Side-chain changes in a nanobody modelled against an archaeal Rieske protein

The target was a Rieske (2Fe-2S) protein from Candidatus Woesearchaeota archaeon, possibly a single domain of it. The site was a patch of strands and adjoining loops with acidic, polar and hydrophobic side chains. All structures and binding effects described here came from computation, and none was measured.

Target sequence: MNFIEAASLSELRELKRKLVIIDKNRIALFFLDGKVYAISAVCPHKSGSLDEGYLDEEEIICPSHAFMFNVKTGFCLNHPGYSVRSYEVKIEGEKIFIGFE

Starting nanobody, 121 residues: QVQLVESGGGLVQAGGSLRLSCAASGFTFPIIVMHWYRQAPGKEREWVAAIFVKRGFTHYADSVKGRFTISRDNAKNTVYLQMNSLKPEDTAVYYCNVLTRDSSGKYYWYWGQGTQVTVSS

Computed backbone of the complex, before any changes:
Amino acid sequence: MNFIEAASLSELRELKRKLVIIDKNRIALFFLDGKVYAISAVCPHKSGSLDEGYLDEEEIICPSHAFMFNVKTGFCLNHPGYSVRSYEVKIEGEKIFIGFE
Amino acid sequence: QVQLVESGGGLVQAGGSLRLSCAASGFTFPIIVMHWYRQAPGKEREWVAAIFVKRGFTHYADSVKGRFTISRDNAKNTVYLQMNSLKPEDTAVYYCNVLTRDSSGKYYWYWGQGTQVTVSS
Repeated sequence: MNFIEAASLSELRELKRKLVIIDKNRIALFFLDGKVYAISAVCPHKSGSLDEGYLDEEEIICPSHAFMFNVKTGFCLNHPGYSVRSYEVKIEGEKIFIGFE
Repeated sequence: QVQLVESGGGLVQAGGSLRLSCAASGFTFPIIVMHWYRQAPGKEREWVAAIFVKRGFTHYADSVKGRFTISRDNAKNTVYLQMNSLKPEDTAVYYCNVLTRDSSGKYYWYWGQGTQVTVSS
């Protein structure tokens, strides 16, 4: 597992969500209940950006279509075959790192 | 016991309207989303519409946008599907689906028995 610095923890805590781009991967970060979660920001059906979706608790709705995802796992709640990648997250001090294979 | 009871299906001419109901009861954990799905003969079950219970956001499949409206009775845990401008392609068994999340974050889907909608040309 190769961890790459992605964002500031204090910034994400304030913003609640943020898009980051690491090596052409578009990743949506979420700050939820004191923890950071990371999923692919690219909605599989259309290229809507999940960081811009309608968030209710831990479920996000893609702004382009009504695909619904859990932000912790990337699981698609209404179209299970369309789930998105979730990324491992590591926090060191005020820095957020995302794990890659 | 969790129960989902659909009603309101039937036979209607193309261009007509139907209103489906789904009464939900017996849930221990909060309902997150209420859905309608449908399955036509020989086809896979497809998602039609959803309503998020807490904030009331609604969403629709492209094939039904502008013709179907999902709504919810705040007092009764009942979800409705108003289907207008019906087409023969809307013929299917319509299923209510309820999504809950328990305290550990696990999702559970509950399905009704379905109600038949038949649209004649």

Residues were numbered sequentially along each chain, without an antibody numbering scheme. Every change was made in the nanobody, and each candidate was compared with the baseline, the best design up to that point. The first baseline was the starting nanobody, which could not be placed on the target with confidence.

Tyr107Arg, in CDR3, was predicted to bind more weakly. Neither version had a reliable binding mode, so contacts could not explain the cost of trading an aromatic ring for a flexible, positive side chain. Tyr107 stayed.

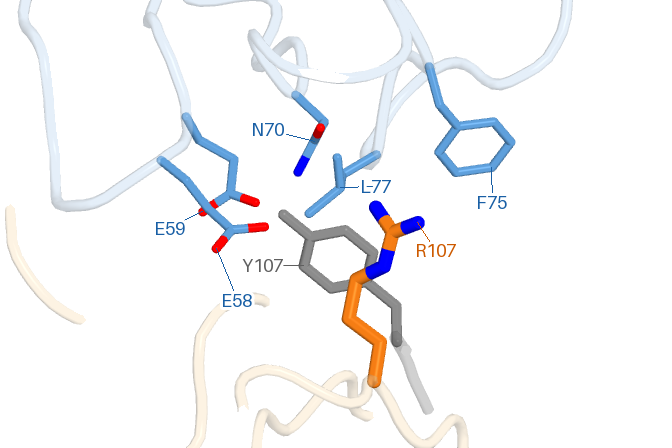
Tyr107Arg near target Glu58, Glu59, Asn70, Phe75 and Leu77, with the old side chain in gray, the new one in orange and target residues in blue. In every panel, a dashed line is a polar contact in that particular model; the text follows the consensus of the predictions, so the two can differ.

Leu99Val, in CDR3, was favored by the calculation. The nanobody now took up a defined position, with Val99 just grazing target Leu77. So light a contact hardly explained the gain, and the shorter, branched side chain may instead have helped the loop settle. This candidate became the baseline.

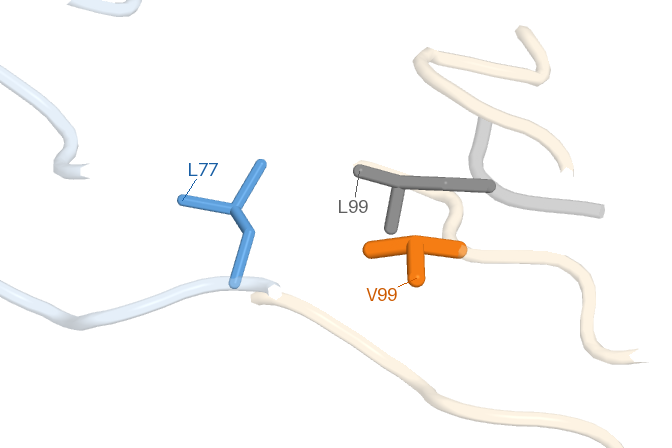
Leu99Val with target Leu77.

Tyr107Phe, in CDR3, was predicted to diminish binding. In the baseline, the tyrosine hydrogen-bonded to target Glu59 and Asn70 and lay against Asn70, Phe75 and Leu77. With phenylalanine, the placement became uncertain again. The two residues differ only by a hydroxyl, which suggested that its hydrogen bonds helped locate the loop. The change was dropped.

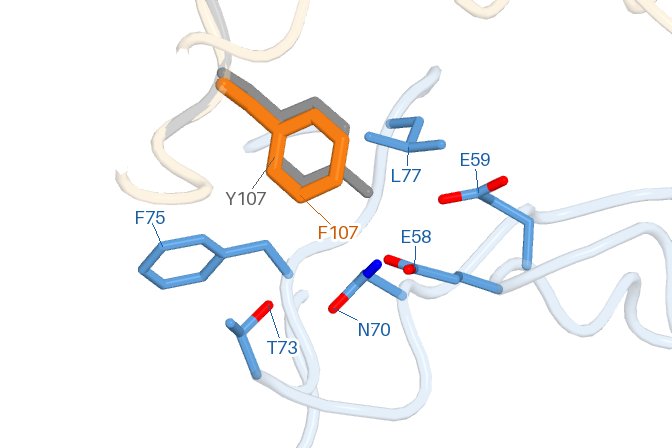
Tyr107Phe with target Glu58, Glu59, Asn70, Thr73, Phe75 and Leu77.

Trp109Phe, also in CDR3, was predicted to bind far more tightly. Tryptophan had spread over target Phe75, Leu77, Asn78 and Pro80, whereas phenylalanine met only Phe75. Nanobody His35 also lost its contact with target Asn78. The gain therefore came with less contact at these positions, perhaps because the bulky indole had kept the rest of the binding face from seating well. Phe109 was carried forward.

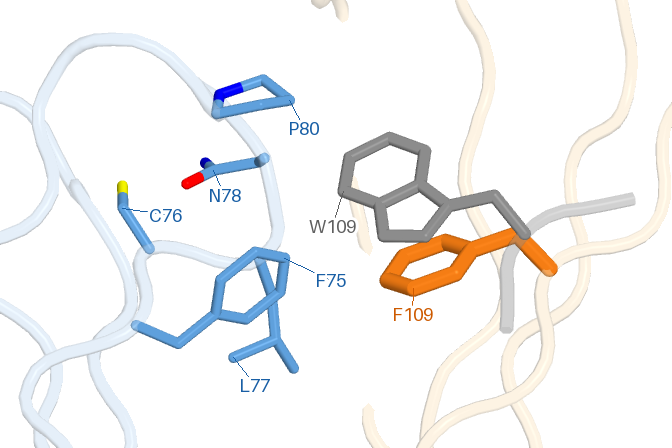
Trp109Phe with target Phe75, Cys76, Leu77, Asn78 and Pro80.

Val33Ser, in CDR1, was predicted to be advantageous. Valine had only brushed target Leu77, serine made no lasting contact with the target, and nanobody His59 lost its packing against target Ala66. These contacts did not account for the improvement. Ser33 joined the baseline.

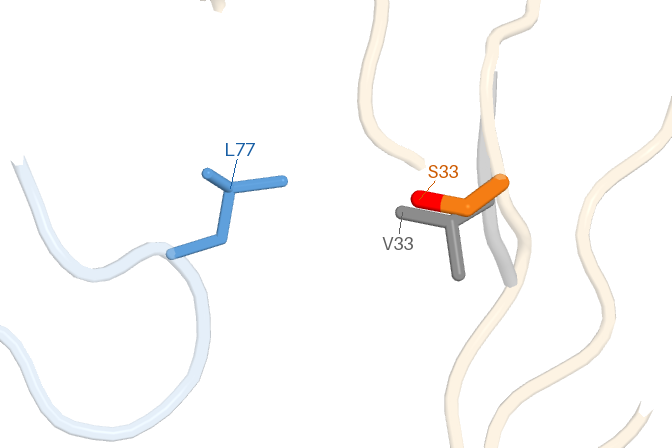
Val33Ser with target Leu77.

Arg55Tyr, in CDR2, was strongly disfavored by the calculation. Arginine had made only glancing contact with target Leu55 and Asp56, yet the tyrosine variant had no dependable placement. Target Asp56 begins an acidic run extending to Glu59, so the positive charge may have mattered more than the light contact implied. Arg55 was retained.

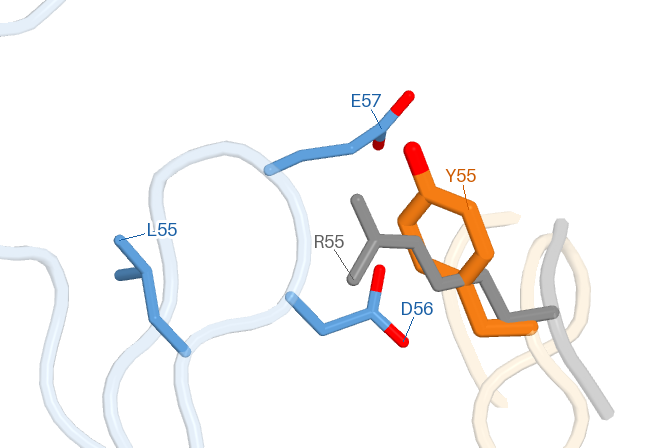
Arg55Tyr with target Leu55, Asp56 and Glu57.

Arg101Ile, in CDR3, was predicted to be severely damaging. Arginine had formed salt bridges with target Glu57, Glu58 and Glu59 and rested against Glu58, while isoleucine held no consistent contact. The losses spread within the nanobody: Phe52 left target Ile61, Lys54 lost its salt bridge to Glu57, and Tyr107 stopped packing against Glu59. A short hydrocarbon cannot pair with carboxylates, and removing the arginine appeared to loosen both CDR2 and CDR3. The baseline stood.

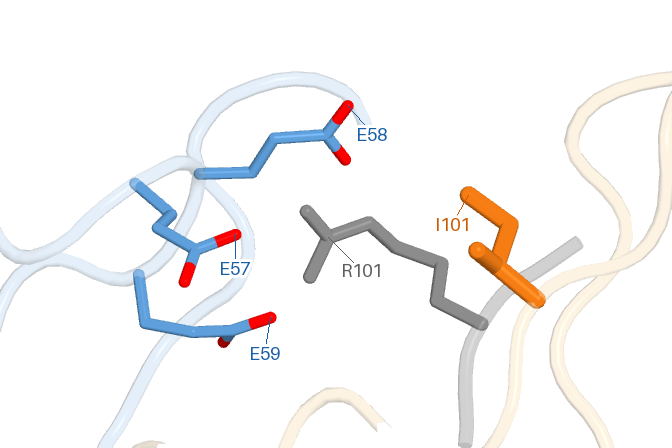
Arg101Ile with target Glu57, Glu58 and Glu59.

Tyr107Phe, now made on the baseline carrying Ser33, Val99 and Phe109, was predicted to bind much more weakly. The phenylalanine ring still met target Asn70 and Leu77, but the hydrogen bonds to Glu59 and Asn70 were gone, as was the packing against Glu59 and Phe75. Nanobody framework residue Asp62 also lost its hydrogen bond to target His65. The hydroxyl had now mattered in two backgrounds, probably by fixing the ring where polar and hydrophobic surfaces met. Tyrosine was kept.

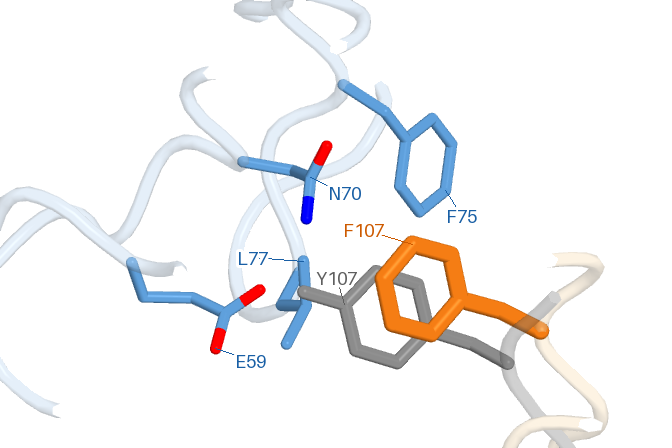
Tyr107Phe with target Glu59, Asn70, Phe75 and Leu77.

Gly105Phe, in CDR3, was predicted to diminish binding sharply. Glycine had made marginal contact with target Glu58, and phenylalanine lay more fully against it. A nonpolar ring is a poor partner for a carboxylate, and glycine permits backbone angles that other residues resist. Either could have caused the loss, which the added contact alone did not explain. Gly105 remained.

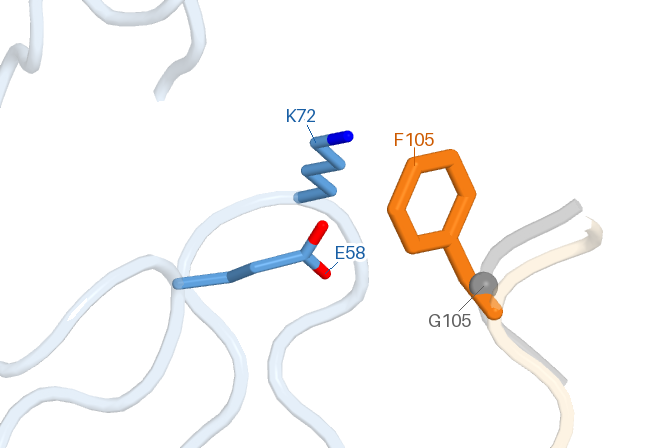
Gly105Phe with target Glu58 and Lys72.

Phe57Lys, in CDR2, was predicted to boost binding. Phenylalanine had skimmed target Asp56, whereas lysine lay against target Tyr54. Lysine's long carbon chain can rest on an aromatic ring, and its positive tip plausibly suited the acidic surroundings, although it formed no salt bridge. This candidate was adopted as the baseline.

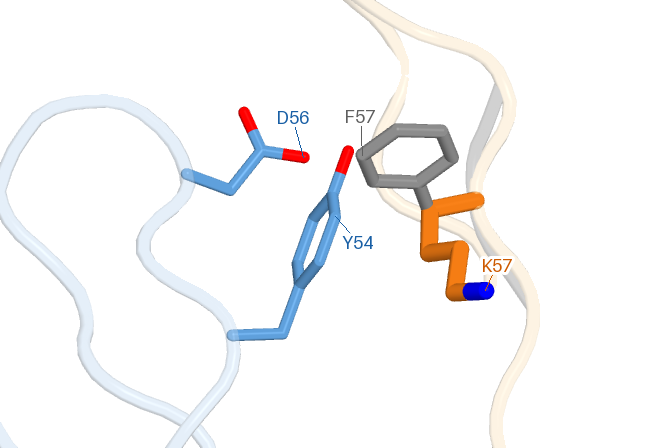
Phe57Lys with target Tyr54 and Asp56.

Arg101Gln, in CDR3, was heavily disfavored by the calculation. The salt bridges to target Glu57, Glu58 and Glu59 gave way to a faint touch on Glu58, and nanobody Tyr107 again lost its packing against Glu59. Glutamine is polar but neutral and shorter, so the position seemed to need arginine's charge, its reach or both. The change was discarded.

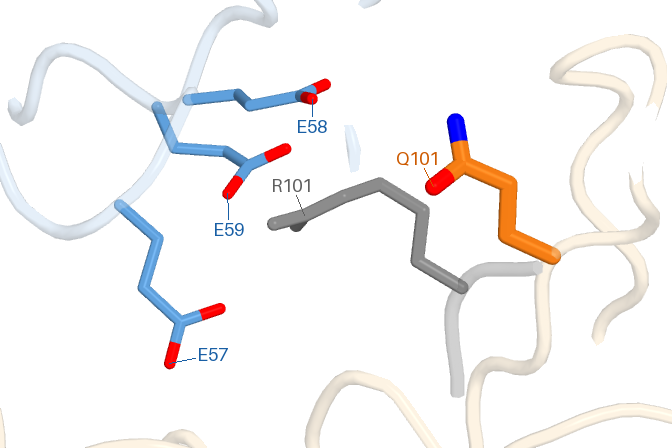
Arg101Gln with target Glu57, Glu58 and Glu59.

Phe52Glu, in CDR2, was predicted to bind far more weakly. Phenylalanine had nestled against target Asp56, Glu59, Ile61 and Met68, and the glutamate variant could not be positioned reliably. The change removed a ring from the hydrophobic surface of Ile61 and Met68 and introduced a negative charge near acidic residues. Both effects probably contributed, and Phe52 stayed.

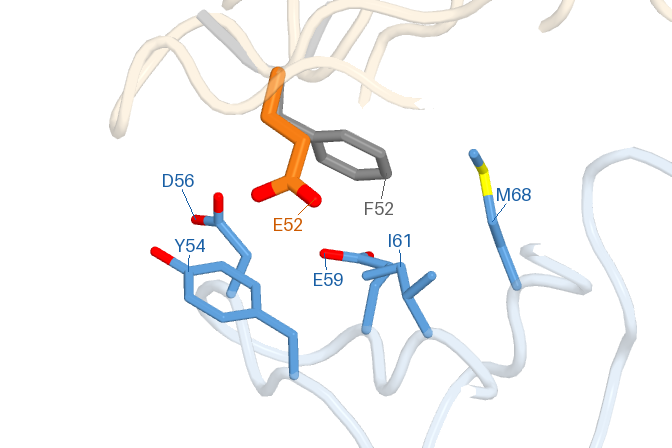
Phe52Glu, with the variant laid onto the earlier design's pose, beside target Tyr54, Asp56, Glu59, Ile61 and Met68.

Phe52Leu, at the same CDR2 position, was predicted to be damaging. Leucine kept the contacts with target Asp56, Ile61 and Met68 and gained Tyr54, but it no longer met Glu59. Nanobody framework residue Trp47 also came away from target Met68. Hydrophobic character seemed to preserve much of the fit without fully replacing the broad, flat ring. The baseline was unchanged.

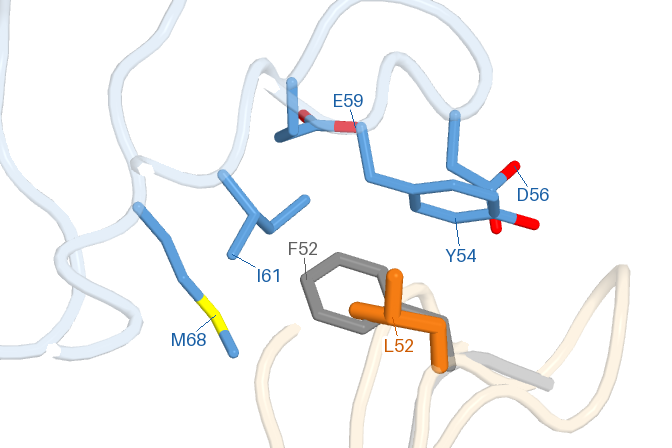
Phe52Leu with target Tyr54, Asp56, Glu59, Ile61 and Met68.

Lys57Ile, in CDR2, was disfavored by the calculation. The packing against target Tyr54 was replaced by a slight contact with Asp56, and nanobody Phe52 lost its own contact with Asp56. Isoleucine thus behaved much like the original phenylalanine, suggesting that a long, flexible, positive side chain suited this spot better than a nonpolar one. Lys57 was kept.

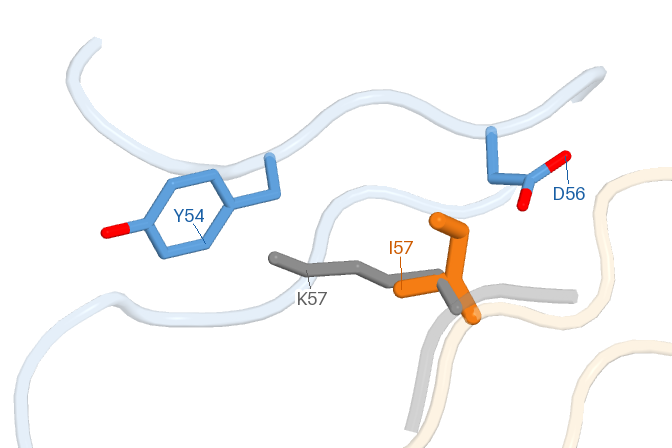
Lys57Ile with target Tyr54 and Asp56.

Phe109Tyr, in CDR3, was predicted to be tolerated, leaving binding about the same. Tyrosine kept the contact with target Phe75, extended to Leu77 and hydrogen-bonded to the Leu77 backbone. Meanwhile, nanobody Arg101 lost its salt bridge to target Glu57, and the gain and loss may have cancelled. Either single ring appeared to fit where tryptophan had fared poorly. With no clear advantage for tyrosine, Phe109 remained.

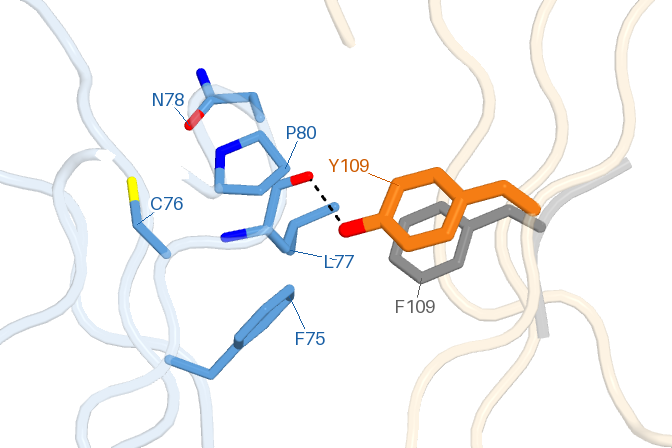
Phe109Tyr with target Phe75, Cys76, Leu77, Asn78 and Pro80.

Phe52Ile, in CDR2, was predicted to diminish binding greatly. Isoleucine held on to target Asp56 and Met68 but lost Glu59 and Ile61, and nanobody Trp47 again parted from Met68. It fared worse than leucine, its isomer, which pointed to shape: branching next to the backbone may have kept it from reaching Ile61. The change was not carried forward.

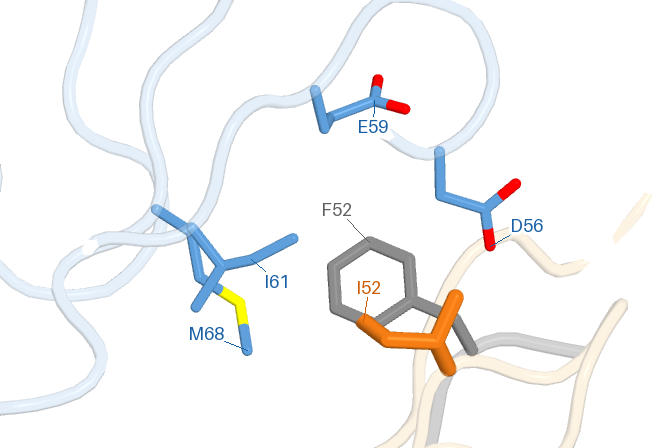
Phe52Ile with target Asp56, Glu59, Ile61 and Met68.

Arg101Leu, in CDR3, was predicted to be highly damaging. Without the arginine that had bridged target Glu57, Glu58 and Glu59, the nanobody had no trustworthy placement. Like isoleucine and glutamine, leucine offered no positive charge to this acidic cluster, the likeliest shared reason for their losses. Arg101 stayed.

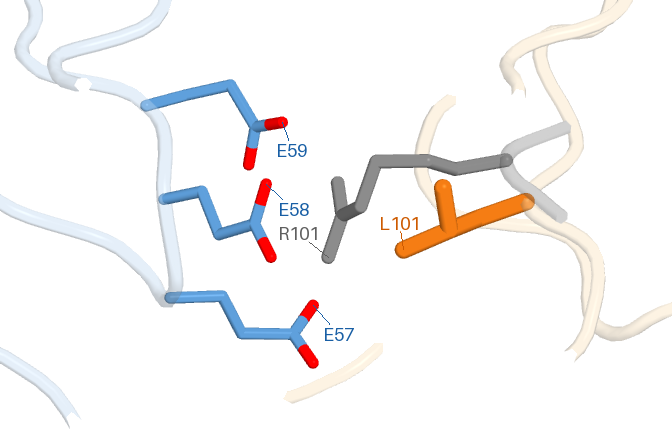
Arg101Leu, with the variant laid onto the earlier design's pose, beside target Glu57, Glu58 and Glu59.

The best design overall was Val33Ser + Phe57Lys + Leu99Val + Trp109Phe. It was predicted to bind far more tightly than the starting nanobody, and its interface was modelled with confidence.

Final sequence: QVQLVESGGGLVQAGGSLRLSCAASGFTFPIISMHWYRQAPGKEREWVAAIFVKRGKTHYADSVKGRFTISRDNAKNTVYLQMNSLKPEDTAVYYCNVVTRDSSGKYYFYWGQGTQVTVSS

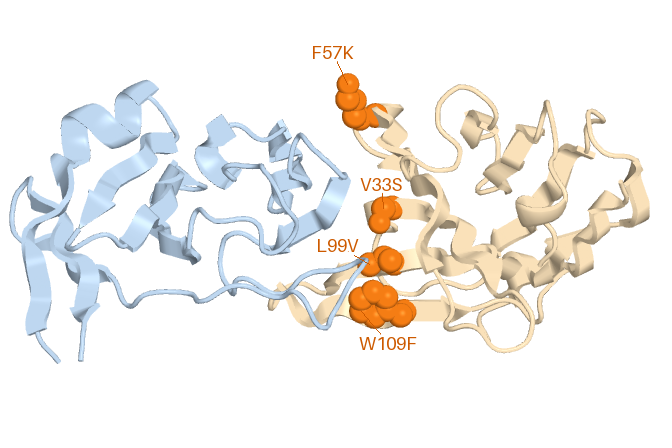
The whole final complex, with the target in pale blue, the nanobody in pale orange and the side chains that differ from the start as orange spheres.

The predictions favored positive side chains facing the target's acidic run from Asp56 to Glu59. Nanobody Arg101 bridged the glutamates, Arg55 paired with Asp56 in the final model, Lys54 lay against Glu57, and Lys57 rested on nearby Tyr54. Over target Ile61 and Met68, the calculation preferred the flat ring of nanobody Phe52. Nanobody Trp47, Ala50 and His59 also covered Met68, and Asp62 hydrogen-bonded to target His65, though these positions were never varied. Nanobody position 107 called for tyrosine, with its hydroxyl bonded to target Glu59 and Asn70 and its ring against Phe75 and Leu77. Position 109 did best with a single aromatic ring on target Phe75.

Away from these anchors, the predictions favored small residues in the nanobody: Ser33, Val99 and Gly105. They argued against neutral replacements at 55, 57 and 101, an acidic or aliphatic residue at 52, loss of the hydroxyl at 107, a ring at 105 and tryptophan at 109. Matching charge and shape appeared to matter more than adding contact.